Side-chain replacements in an antibody Fv against an actinomycete transcriptional regulator

An aspartate in a loop was the most distinctive residue of this site on a transcriptional regulator from Actinomycetes: both chains of the starting antibody Fv met it with an arginine. Nothing was measured experimentally, so all structures and binding effects here are computational predictions.

Target: MTKRRYTCGLDAAIAVMGGKWKGLILFSLGDGPLRFGELGRTVSGISERILILQLREMEASGLVHREVHPQVPPKVEYSLTAFGRSLNDALAPLGEWGEEHLERIEAIP

Starting Fv: VH: QVQLVQSGAEVKKPGASVKVSCKAFGYTFERYRIHWVRQAPGQGLEWVGWIIINDALTKYAQKFQGRVTMTRDTSISTAYMELSRLRSDDTAVYYCARGAVTYSSPGLAVWGQGTMVTVSS VL: DIQMTQSPSSVSASVGDRVTIACRASQDIRDFLNWYQQRPGKAPQLLIYAADKLQSGVPSRFSGSGSGTDFTLTINSLQPEDFATYYCQQNGSQARTFGGGTKLEIK

Numbering is sequential along each chain and follows no antibody scheme. Binder residues carry VH or VL, and the aspartate is target D31. Each variant was built on and compared with the parent, the best design up to that point.

1. VH N54Q lengthened a CDR-H2 amide that hydrogen-bonded to the backbone of target T42. With this replacement, predicted binding was about the same. The glutamine bonded to the backbones of target R41 and T42, but VH T102 left target E96, perhaps offsetting the gain.

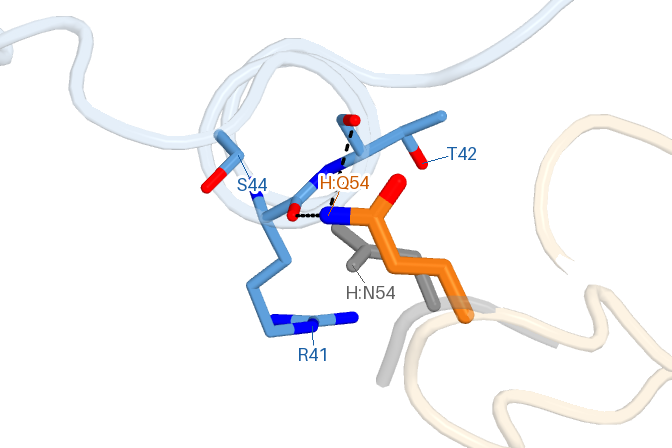
VH N54Q beside target R41, T42 and S44, with the old side chain gray, the new one orange and target residues blue. Only one of the repeated predictions is pictured each time, with dashes for its possible hydrogen bonds; only those that persist from model to model count as bonds in the text.

2. VL N91V/Q94Y changed CDR-L3, where the asparagine grazed target D31, G32 and P33 and the glutamine hydrogen-bonded to target E38. The prediction was that the pair made the Fv bind far worse. No reliable pose emerged, and this variant alone could not divide the blame.

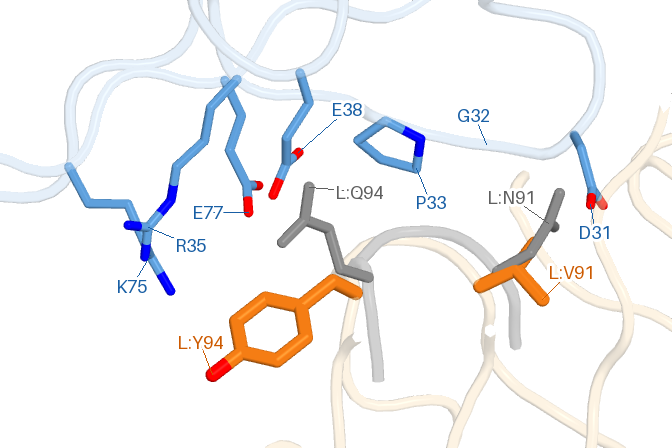
VL N91V/Q94Y with target D31, G32, P33, R35 and E38.

3. VL D31R reversed the charge of a CDR-L1 aspartate that formed a salt bridge with target R85. Judged against the parent, the variant's modelled hold was far looser. Its placement was uncertain, but repulsion between the arginines was a plausible cause.

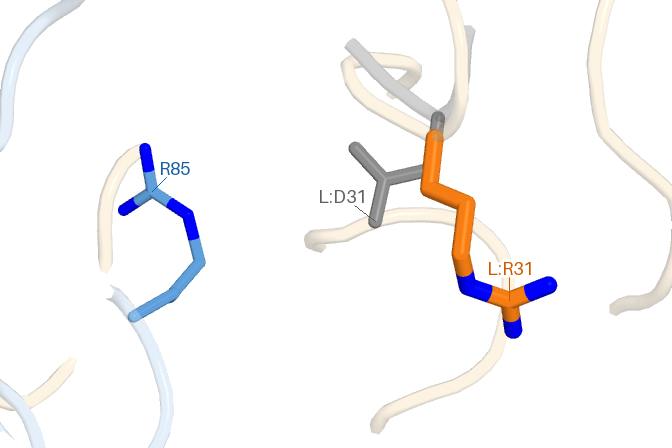
VL D31R and target R85.

4. VL F32R replaced a CDR-L1 ring that rested on target S79. It was predicted to impair binding severely. The complex could not be modelled with confidence; a positive charge near target R85 may have been unwelcome.

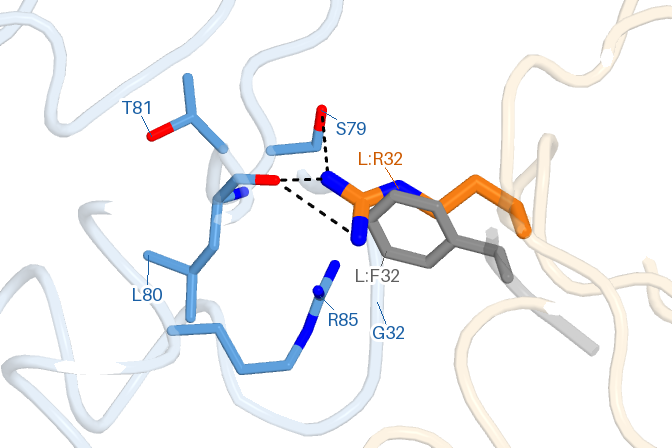
VL F32R with target G32, S79, L80, T81 and R85.

5. VL F32N exchanged the same ring on target S79 for a small, neutral amide. The computed binding outlook was about neutral. The asparagine only brushed target R85, suggesting that the ring was dispensable and that arginine's charge or length had been the trouble.

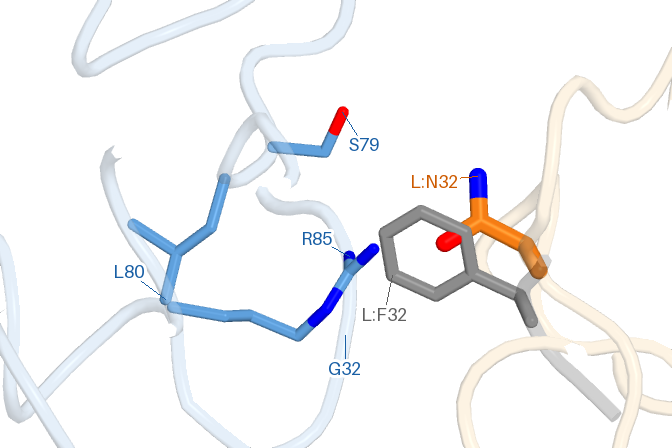
VL F32N with target G32, S79, L80 and R85.

6. VH R33I replaced a CDR-H1 arginine that formed a salt bridge with target D31, touched target L34 and bonded to the backbone of target G32. Against the target, this made for an essentially unchanged binder in the prediction. Isoleucine still lay against target D31. New hydrogen bonds from VL Y49 and VL N91 may have compensated for the bonds lost here and at VH T28 and VH N54.

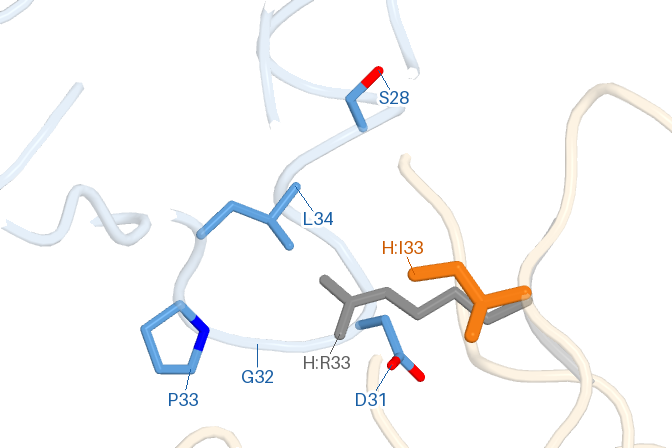
VH R33I among target S28, D31, G32, P33 and L34.

7. VH V101N put an amide in place of a CDR-H3 valine that had no lasting contact with the target. With this replacement, predicted binding improved, and the variant became the parent. The asparagine settled against target F27, on a helix. That contact may have outweighed losses elsewhere, including the salt bridge from VH D55 to target R41.

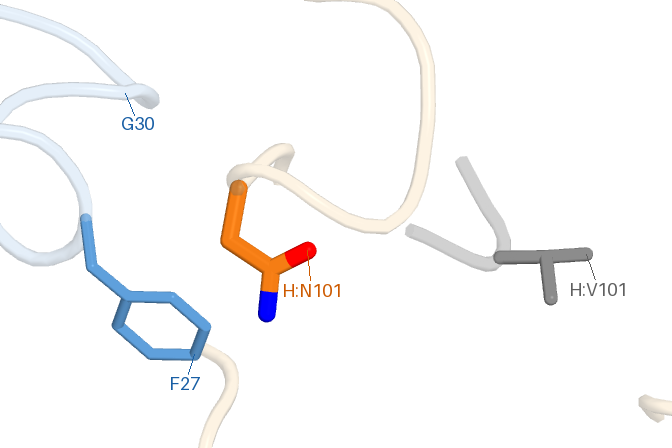
VH V101N near target F27 and G30, with the old binder laid onto the new pose.

8. VL G92F added a ring at a CDR-L3 glycine that just reached target P33. The replacement was expected to make the Fv bind worse. Phenylalanine engaged that proline no more closely, and VL R30 lost its hydrogen bond to target S79. The loop may have needed glycine's small size or flexibility.

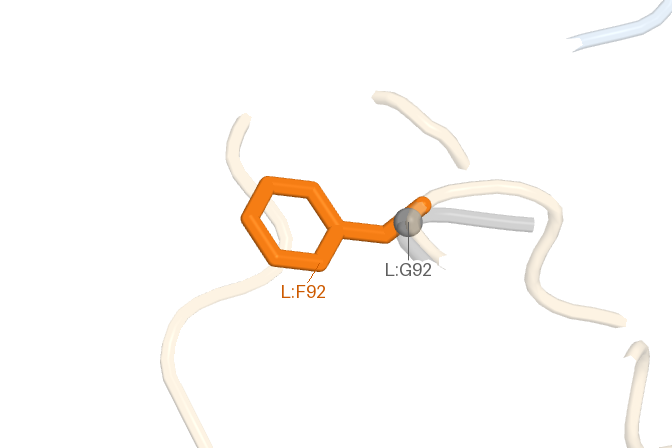
VL G92F, with no target residue close enough to be drawn.

9. VH R31S shortened a CDR-H1 arginine that leaned on target F27 and formed a salt bridge with target E99. Compared with the parent's, the modelled hold was neither clearly firmer nor looser. Serine kept the contact with target F27, so the salt bridge seemed to contribute little.

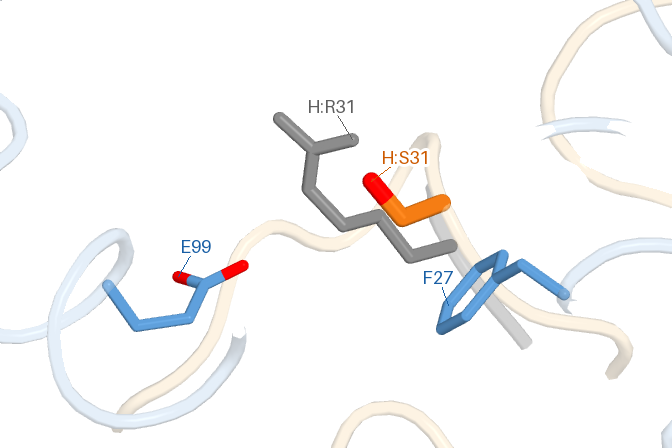
VH R31S with target F27 and E99.

10. VL D31Q put a neutral amide in place of the aspartate that had paired with target R85 in the starting Fv. Computed binding was greatly impaired, and no dependable pose was found. Since neutralizing and reversing the charge both fared badly, the acid itself probably mattered.

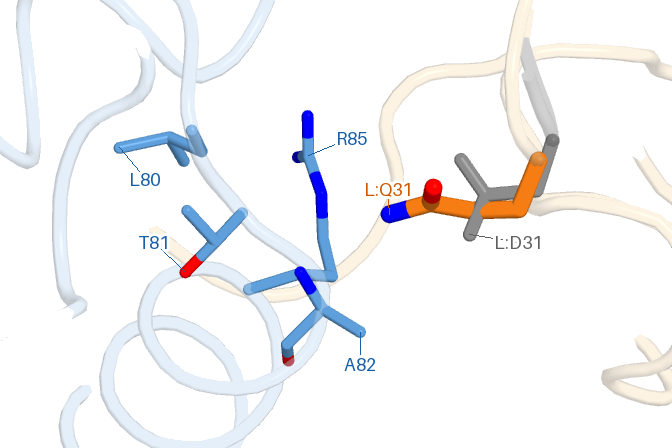
VL D31Q near target L80, T81, A82 and R85.

11. VL Q94Y, now alone, replaced the glutamine that bonded to target E38 and the backbone of target P33. The predicted binding outlook was negative. Tyrosine still touched both residues but moved the backbone bond to target R35, and further bonds formed elsewhere, so the contacts did not explain the decline. This replacement may have caused part of the loss in variant 2.

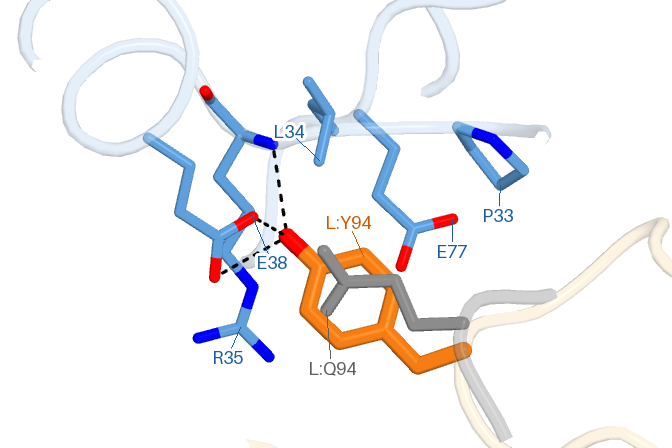
VL Q94Y with target P33, L34, R35, E38 and E77.

12. VH H35R replaced a CDR-H1 histidine that hydrogen-bonded to target D31. It made for a binder of about the same predicted strength. The arginine formed a salt bridge with that aspartate, which was already paired with arginines and perhaps had little to gain from another.

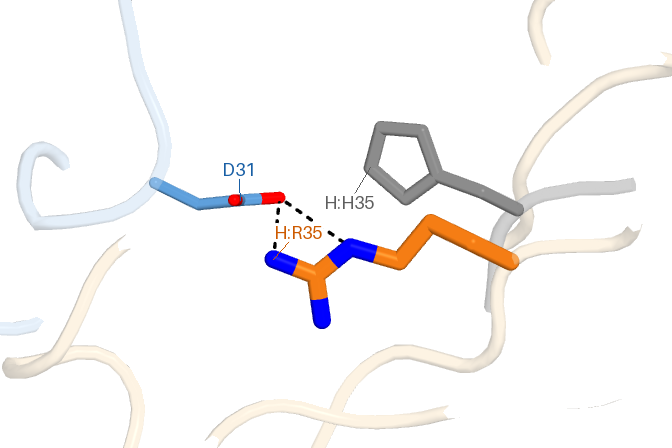
VH H35R and target D31.

13. VL R96Y replaced a CDR-L3 arginine that held target D31 through a salt bridge and a bond to its backbone. With this change, binding was predicted to be compromised. Tyrosine hydrogen-bonded to both the backbone and the side chain of the aspartate, leaving the missing charge as the likely cost.

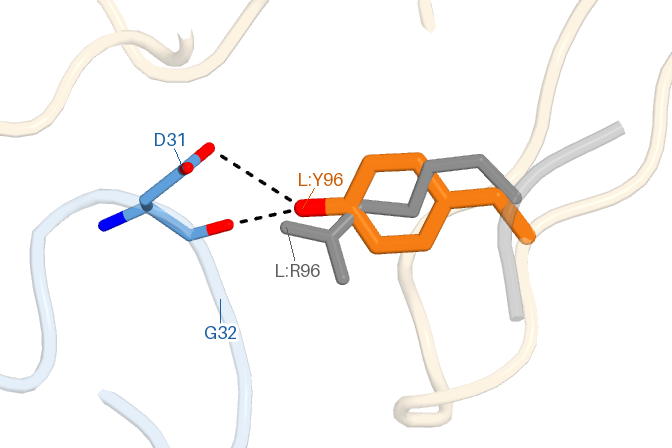
VL R96Y beside target D31 and G32.

14. VH T102G/Y103T trimmed CDR-H3, where the threonine touched target F27 and N88 and the tyrosine lay across target F27, A92, G95, E96 and E99. The prediction had the Fv binding much as before. Glycine made only glancing contacts, and the new threonine kept just target F27. The broader coverage of the helix apparently added little.

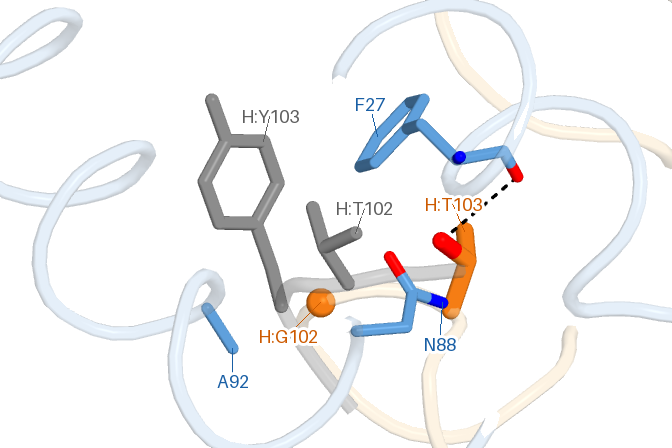
VH T102G/Y103T near target F27, N88 and A92, with the old binder laid onto the new pose.

15. VL N91F put a ring in place of the asparagine that skimmed target D31, G32 and P33. Judged against the parent, the modelled hold was firmer, and the replacement was carried forward. The ring lay on target G32, where the lack of a side chain probably left room for a flat aromatic face. Hydrogen bonds also formed from VH R33 to the backbone of target D31 and from VL Y49 to target D89.

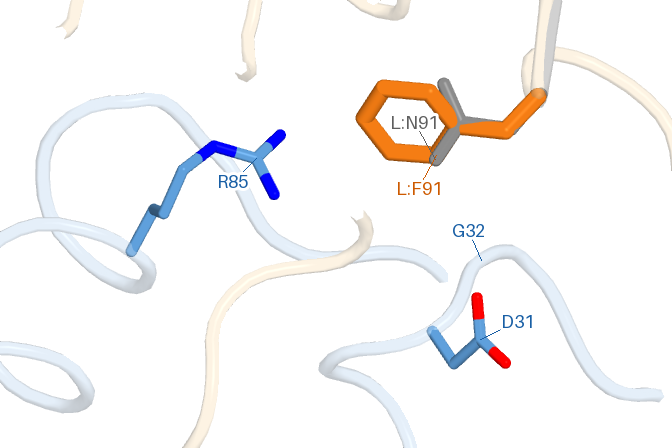
VL N91F with target D31, G32 and R85.

16. VH D55E/T102A changed a CDR-H2 aspartate that hydrogen-bonded to target T42 and a CDR-H3 threonine that by now only grazed target F27 and E99. The pair was predicted to improve binding and was kept. Glutamate lay along target R41 and T42 and bonded to the former through its own backbone, while alanine made no stable contact. The longer reach may have helped, but neither replacement was tested alone.

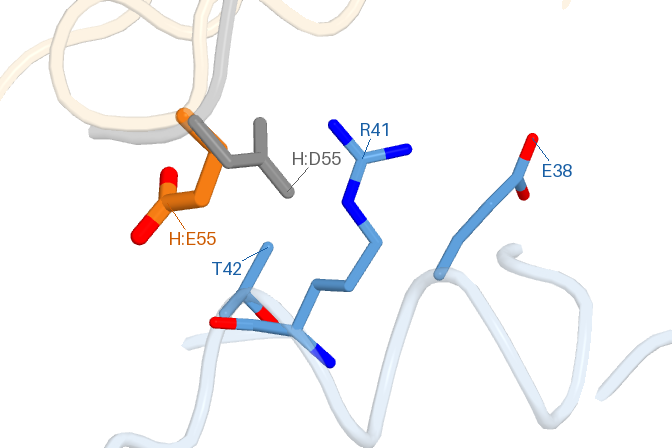
VH D55E beside target E38, R41 and T42.

The best design combined VH D55E/V101N/T102A with VL N91F. It had a confidently modelled interface and was predicted to bind far better than the starting Fv.

Final Fv: VH: QVQLVQSGAEVKKPGASVKVSCKAFGYTFERYRIHWVRQAPGQGLEWVGWIIINEALTKYAQKFQGRVTMTRDTSISTAYMELSRLRSDDTAVYYCARGANAYSSPGLAVWGQGTMVTVSS VL: DIQMTQSPSSVSASVGDRVTIACRASQDIRDFLNWYQQRPGKAPQLLIYAADKLQSGVPSRFSGSGSGTDFTLTINSLQPEDFATYYCQQFGSQARTFGGGTKLEIK

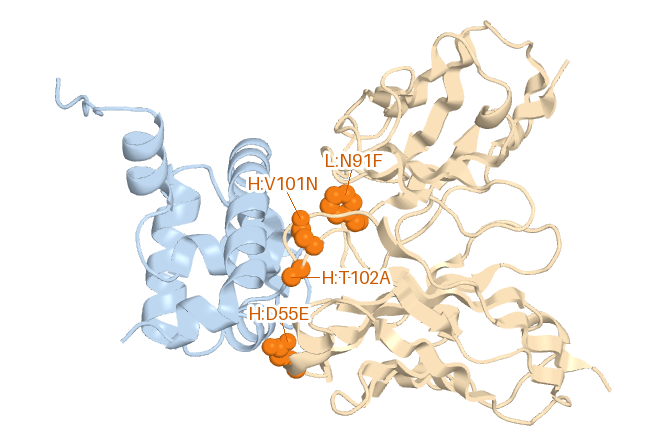
The final complex, with the target pale blue, the binder pale orange and side chains that differ from the start as orange spheres.

The predictions favored a binder that surrounded the target D31 loop, with arginine at VL 96 for the charge, phenylalanine at VL 91 over target G32, glycine at VL 92, and glutamine at VL 94 toward target P33 and E38. They also favored aspartate at VL 31, although its salt bridge with target R85 was not among the final contacts. On the VH side, they preferred asparagine to valine at VH 101, near target F27, and glutamate at VH 55 against target R41 and T42 when paired with alanine at VH 102.

VH 31, 33, 35, 54 and 103 tolerated the replacements tried, so a visible contact was not always a necessary one. The predictions argued against arginine at VL 31 or 32 near target R85, against removing the charge at VL 31 or 96, and against bulky rings at VL 92 or 94.